# A nanobody against a DUF4259 domain-containing protein from Embleya

The binder covers a surface of this Embleya DUF4259 domain-containing protein that is part helix and part loop. A helical stretch near the C-terminus offers methionine and leucine among polar side chains, and beside it lie loops containing glycine and proline.

Target sequence: MGSWGVGPFDNDMATDFVRDLDNSPGSERIVMIERALEASADPSEGFLDHDEAAVAVAAAAIIAASLPGGTPFQVAFEPGSLTGEGLESIPTTVPQLAARALERVIAEDSELDTLWAETNEHEAWRTSVRMLRDSLTEAANEGA

Starting nanobody: EVQLVESGGGLVQAGGSLRLSCVASGIKYPDGYRAWYRQPPGNERDWVATILNKKAASADSVKGRFTVSRDNAKNTLYLQMNSLEPEDTATYYCWDFFTGIWGQGTLVTVSS

In silico complex, binder last:
Amino acid sequence: MGSWGVGPFDNDMATDFVRDLDNSPGSERIVMIERALEASADPSEGFLDHDEAAVAVAAAAIIAASLPGGTPFQVAFEPGSLTGEGLESIPTTVPQLAARALERVIAEDSELDTLWAETNEHEAWRTSVRMLRDSLTEAANEGA
Amino acid sequence: EVQLVESGGGLVQAGGSLRLSCVASGIKYPDGYRAWYRQPPGNERDWVATILNKKAASADSVKGRFTVSRDNAKNTLYLQMNSLEPEDTATYYCWDFFTGIWGQGTLVTVSS
């Protein structure tokens, strides 16, 4: 897989997604993120393609960064210079959607989880996703 | 500009302890997602421990021996390493999840 680390932006799919967001009007960004999360969270097919999973992790990380106390986008991401435009007020349903998307990413039917399982970094990667999911679950409970 | 600078590495005898520090600059959030990795000589980089908000996790190989913590006022991440073994010899790196930035590393050598 085209990944150089276990981080949410350590792969080509994630960096392409950030570039797409950066090139989009701020008004469209939350919808793009929601679509990426929904592609992962939808249980209907029982199989989660690794490209969709990687984008979902990136989208979830962006949501986590956009919540109160998160990392300002203007400092955070390579290759983009995302400014946080359009992400100033995250809809209250999105943190929980992101958490559900991440549950699928580490579920049995996830191609990305299967690919990481072939490496010595599986534990690190799964832990990183799980901790991100838990952070988003906490945010969903507090913002409700 | 985000920068991470590790320190505290050195030579220590097996059974000894070391405390590593990672000072971050250009980051202004108190509960950032940060990790320690290590690269043994001639091997791939291995995950050691991670901290996010108030929660921490560590690799099974160091569980019970290494503890990650931080001081948000100083924007500093720590790795307390106890009961060191020769297999812990590596360059230790600090990593920031959201920026993807790595530090330059600090060398730890554990002798028997």

Numbering is sequential along each chain and follows no antibody scheme. Residues belong to the binder unless marked as the target's. All structures and binding effects here are inferred by computation, and none has been measured. Each trial is made from, and compared with, the best design so far, called the template.

At the start, framework W47 rests on target E123, A124 and T127, while T50 and L52 of CDR2 meet target M131. In CDR3, W95 lies against target G7.

Trial 1. Y29F+F98M+T99Q is expected to reduce affinity. In the template, Y29 of CDR1 rests on target T71, while in CDR3, F98 covers target A61, A64 and A65 and T99 meets target A76. The changes remove a hydroxyl, swap a ring for a flexible chain and lengthen a polar residue. The variant cannot be placed reliably, so the cause stays open.

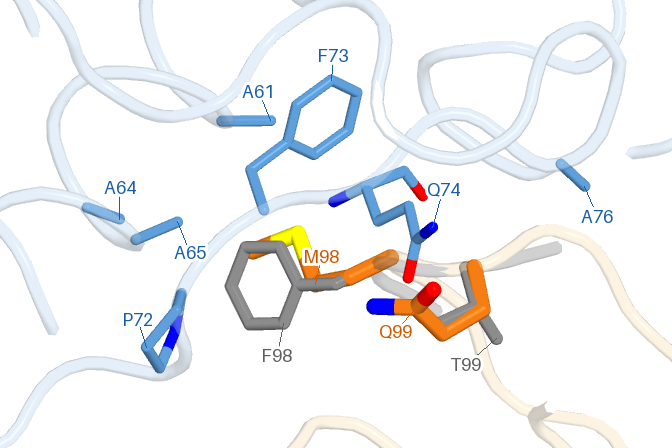
F98M and T99Q near target A61, A64, A65 and A76, with old side chains in gray, new ones in orange and target residues in blue. Only one of the repeated predictions is pictured each time, with dashes for its possible hydrogen bonds; the discussion ignores those that don't recur across predictions.

Trial 2. N53S+F97W+F98P is predicted to be deleterious. N53 of CDR2 only grazes target S135 and E138, but F97 of CDR3 sits against target G7, P8 and L132. No dependable binding geometry emerges. Tryptophan may be too large here, or proline may distort CDR3 while removing the ring that covered the target's alanines.

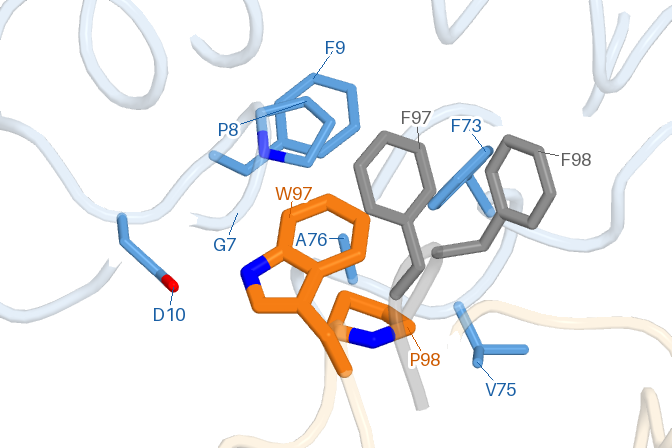
F97W and F98P beside target G7, P8, F9 and F73.

Trial 3. Y33F+N53R+F97E is expected to help. In CDR1, Y33 had a hydrogen bond to the backbone of target S128. F33 gives that up but lies against both target S128 and M131, a good chemical match for a nonpolar ring. R53 reaches the backbone of target G69 with a hydrogen bond. E97 keeps target G7 and P8 but loses target L132, and F98 trades target A65 for target F9. The gain cannot be assigned to one change, and all three enter the template.

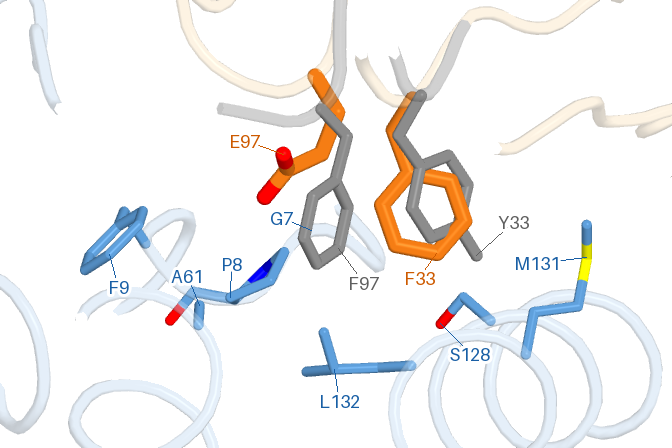
F97E and Y33F with target G7, P8, S128, M131 and L132.

Trial 4. For F33N+K55Y+A59K, the predicted effect is negative. The small, polar N33 hardly reaches target S128 and leaves target M131. In CDR2, Y55 replaces a salt bridge to target E138 with a hydrogen bond and leans on target D134 and S135, while K54 takes over the bridge. K59 settles against target E123. Meanwhile, E97 loses target P8 and F98 loses target F9. The new contacts with polar residues apparently fail to repay the lost nonpolar ones.

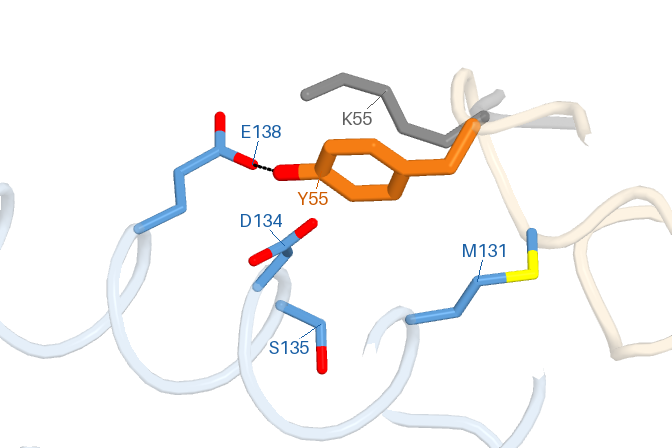
K55Y beside target M131, D134, S135 and E138.

Trial 5. Y29I+G32L+F33Y is expected to hurt badly. The template's Y29 spreads over target T71, P72 and Q74, G32 of CDR1 just brushes target T71, and F33 meets target S128 and M131. The variant has no trustworthy placement. Isoleucine lacks the broad face of tyrosine, leucine may crowd a spot that held no side chain, and F33Y reverses part of trial 3.

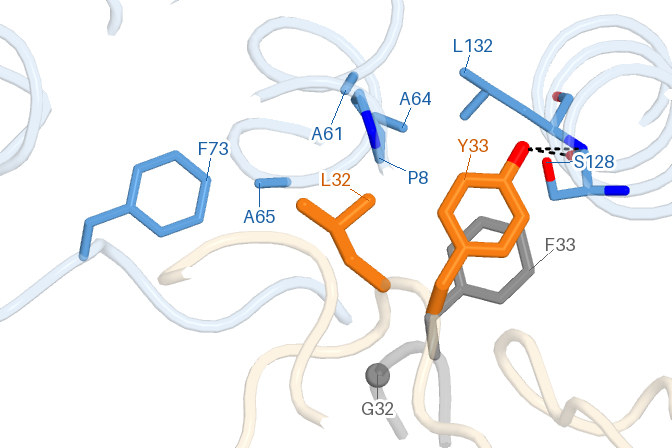
F33Y and G32L among target A64, A65, F73, S128 and L132.

Trial 6. Y29W+R53I+A59Y is expected to be a much weaker binder. Isoleucine cannot supply the side-chain hydrogen bond from R53 to target G69. The other changes enlarge the ring over target T71, P72 and Q74 and add bulk where A59 skims target E123. Crowding is plausible, but the modelled complex is too uncertain to show it.

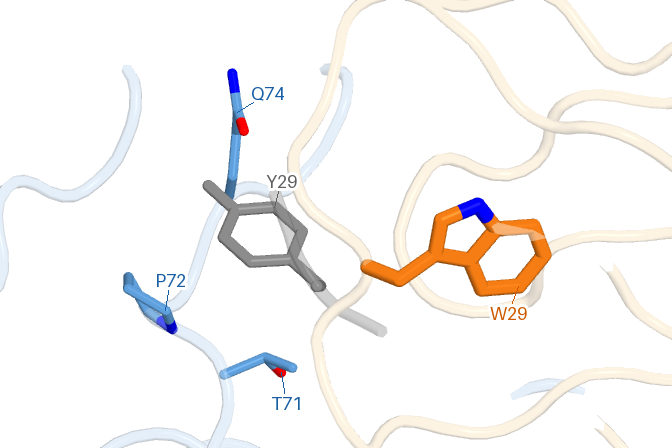
Y29W, overlaid on the template's pose, with target T71, P72 and Q74.

Trial 7. Y29F+P30I is expected to reduce affinity. Y29 lay across target T71, P72 and Q74, with its CDR1 neighbor P30 lightly touching target T71. Neither replacement keeps a consistent hold on the target. Since phenylalanine retains the ring, the loss suggests a role for the tyrosine hydroxyl, for the proline's stiffening of the loop, or for both.

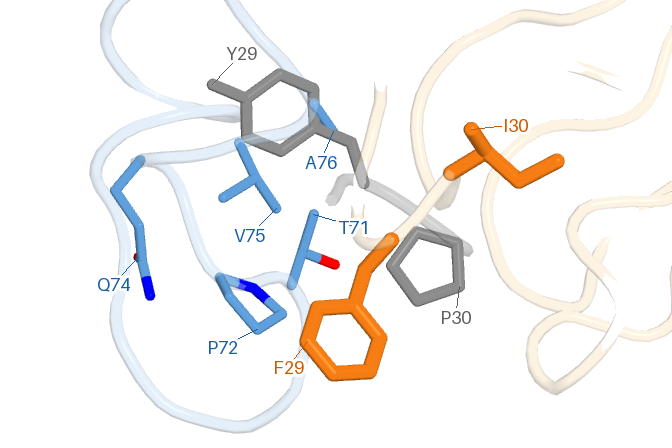
Y29F and P30I near target T71, P72 and Q74.

Trial 8. The predicted effect of G32H+A57L is strongly negative. Both original residues are small and make only glancing contact, G32 with target T71 and A57 of CDR2 with target T127 and M131. With both enlarged, no convincing complex forms in the model. Light contact need not mean spare room, and glycine may also allow a backbone shape that histidine resists.

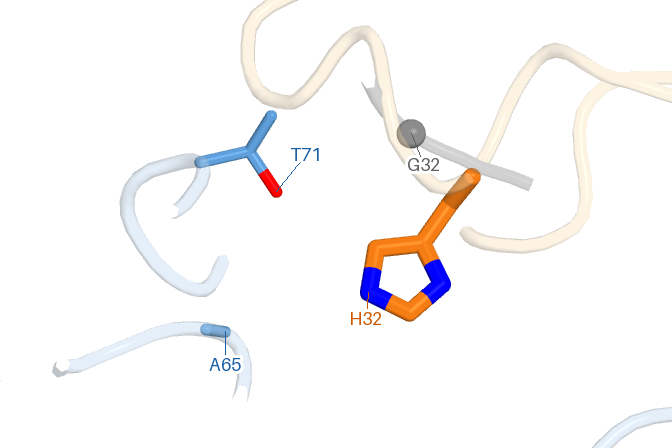
G32H, overlaid on the template's pose, with target A65 and T71.

Trial 9. Y29N+F33H+L52V is predicted to be highly deleterious. Asparagine removes the ring from target T71, P72 and Q74. Around target M131, histidine makes position 33 more polar and valine shortens position 52. The variant's position is unresolved, but weakening nonpolar contact on both the loop and the helix is a reasonable explanation.

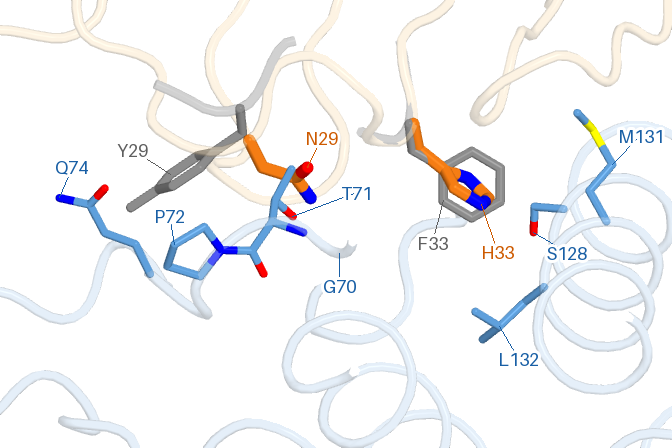
F33H and Y29N, overlaid on the template's pose, with target T71, P72, Q74, S128 and M131.

Trial 10. Y29F+D31P+F98L is expected to lower affinity sharply. Y29 again loses its hydroxyl, proline replaces D31 of CDR1, which skirts target G69 and T71, and leucine replaces the ring touching target F9. No reliable placement is found. Proline could force CDR1 out of shape, although Y29F has now appeared in three unfavorable combinations.

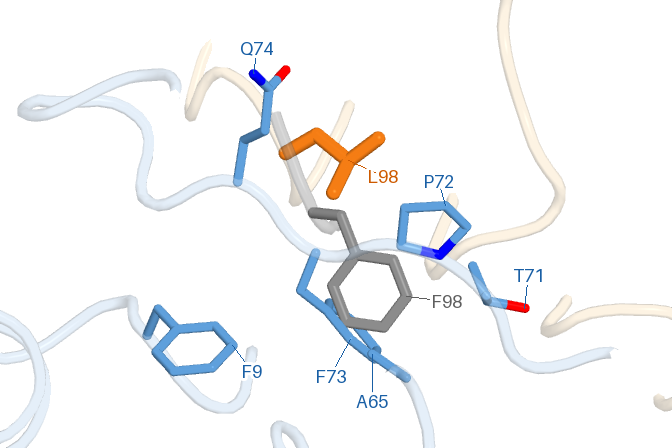
F98L with target F9, A65, T71 and F73.

Trial 11. Y29T+F33M+L52R is expected to hurt considerably. Two rings disappear, one from the target loop at T71 and one from target S128 and M131. Arginine also brings a charge to where L52 meets target M131, which offers it no counter-charge. These are only possible causes, because the model cannot settle on a binding mode.

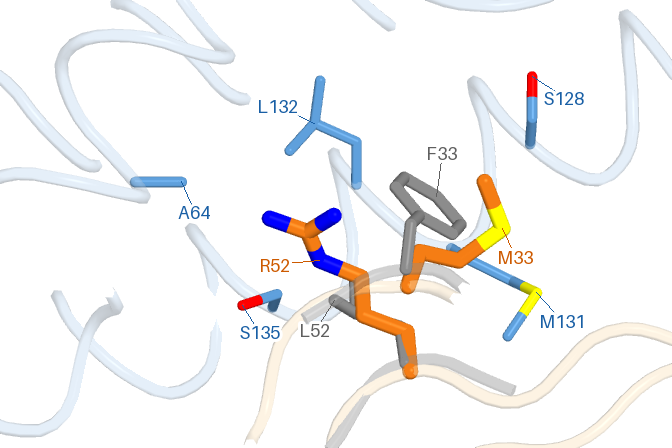
L52R and F33M, overlaid on the template's pose, with target S128, M131 and L132.

Trial 12. D31N+L52Y+F98V is expected to enhance affinity. L52 touched only target M131, whereas Y52 spans target M131 and L132, covering more of the helix's nonpolar face. The smaller V98 leaves target F9 for target Q74. N31 sheds a negative charge and still only grazes target T71. Wider coverage by Y52 is an appealing explanation, though it is not tested alone. All three changes join the template.

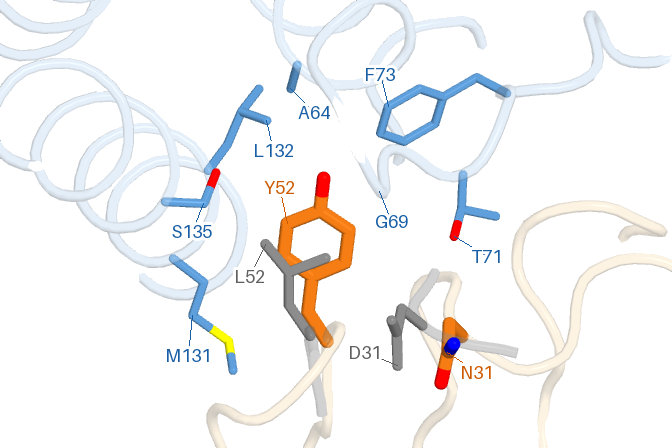
L52Y and D31N with target G69, T71, M131 and L132.

Trial 13. R53G+K55S+E97I is predicted to be neutral. G53 loses the hydrogen bond that R53 makes, in this template, to the backbone of target A64. S55 gives up the salt bridge to target E138 and just reaches target M131. I97 touches target G7 and P8 only faintly, but removes a negative charge near target D10. W95 gains target V6, and V98 gains target F73. Losses and gains may cancel, and the template stays as it is.

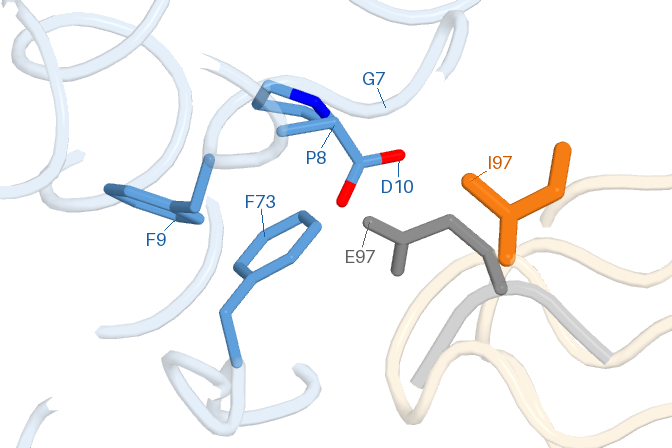
E97I beside target G7, P8 and D10.

Trial 14. F33L+E97D is expected to be a weaker binder. L33 keeps the contacts F33 had with target F73 and S128 but loses target M131, and Y52 slips off target L132. The shorter D97 leaves target G7 and forms a hydrogen bond to the backbone of target Q74. As in trial 4, a new polar contact seems not to offset thinner coverage of the helix.

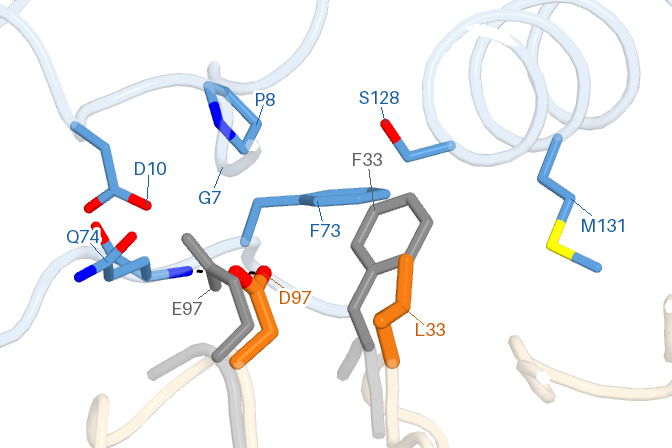
E97D and F33L with target G7, F73, Q74, S128 and M131.

Trial 15. Y29I+N31H+R53G is expected to reduce affinity greatly. I29 has no lasting contact where Y29 covered target T71 and P72, and G53 drops the hydrogen bond to target A64. H31 does press against target T71, and F33 gains target P8. Because R53G was part of a neutral combination in trial 13, suspicion falls more on the CDR1 changes, especially the missing tyrosine.

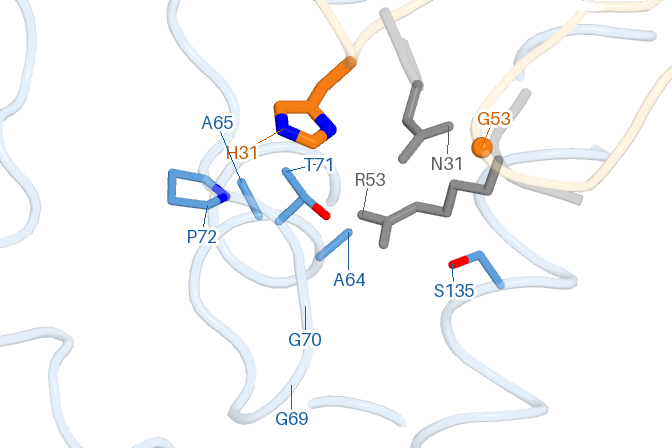
R53G and N31H with target A64, G69, T71 and P72.

Trial 16. For G32S+K55S, the predicted effect is positive. S32 brushes target T71 just as glycine did. S55 abandons the salt bridge to target E138 for slight contact with target M131, and R53 gains a hydrogen bond to the backbone of target G69. That bond may contribute, but the changed residues' own contacts do not explain the gain. The salt bridge appears dispensable, and both serines are carried into the template.

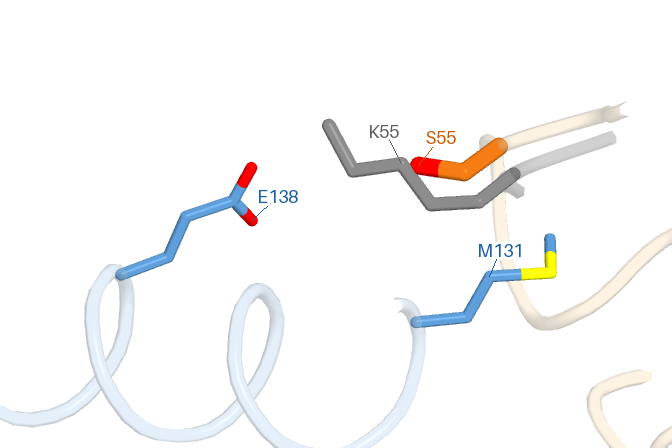
K55S near target M131 and E138.

Trial 17. V98I+G100S is expected to leave affinity about the same. In CDR3, V98 lightly touches target P72 and Q74, whereas I98 rests on target T71. G100 only skims target Q74, whereas S100 forms a hydrogen bond to target D10. These contacts bring no evident advantage, perhaps because the polar groups pay to give up their water. The template is retained.

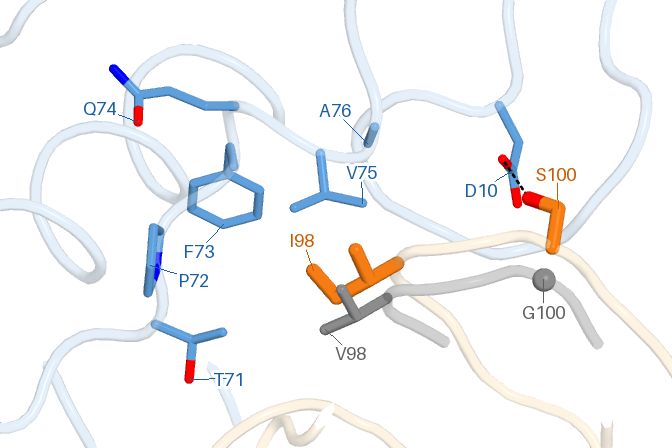
V98I and G100S with target D10, T71, P72 and Q74.

Trial 18. N31Y+Y52I is predicted to be strongly deleterious. A large ring replaces N31, which only grazes target G69 and T71, and isoleucine replaces the ring spanning target M131 and L132. The variant cannot be positioned with confidence. Crowding at the target loop, poorer coverage of the helix, or both could be responsible.

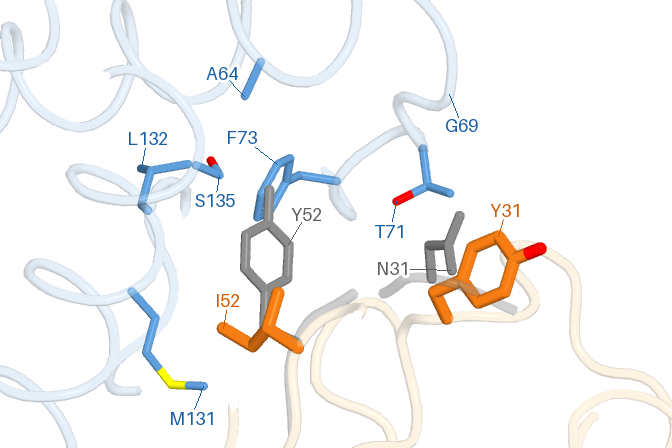
N31Y and Y52I, overlaid on the template's pose, with target G69, T71, M131 and L132.

The best design overall comes from trial 16 and carries D31N+G32S+Y33F+L52Y+N53R+K55S+F97E+F98V. It is expected to be a far stronger binder than the starting nanobody, although its modelled interface is only moderately certain.

Final nanobody: EVQLVESGGGLVQAGGSLRLSCVASGIKYPNSFRAWYRQPPGNERDWVATIYRKSAASADSVKGRFTVSRDNAKNTLYLQMNSLEPEDTATYYCWDEVTGIWGQGTLVTVSS

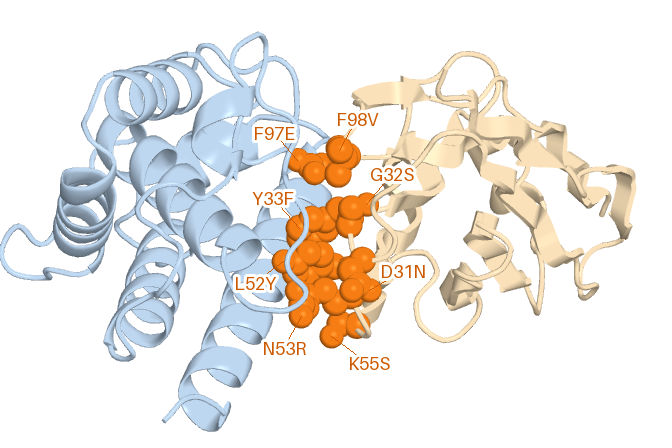
The whole final complex, with the target in pale blue, the binder in pale orange and side chains that differ from the start as orange spheres.

For this target, the predictions favor aromatic coverage of the helix, with phenylalanine at binder position 33 against target S128 and M131 and tyrosine at 52 across target M131 and L132. On the loop side, they favor Y29 over target T71 and P72. Every combination that replaces it fares worse, though no change is tested alone. R53 adds a hydrogen bond to the backbone of target G69, but its loss can be tolerated.

The unchanged T50 also meets target M131, and W47 covers target E123, A124 and T127. Framework E44 and the backbone of D60 form hydrogen bonds to target N120 and E123, respectively, although the latter leaves two negative charges close together.

The predictions favor modest side chains at 31 and 32, accept serine at 55 and allow valine or isoleucine at 98. They argue against bulk at 31 and 32, smaller or more polar residues at 33, and valine, isoleucine or arginine at 52. Above all, they disfavor giving up nonpolar contact around target M131 and L132 in exchange for polar contacts elsewhere.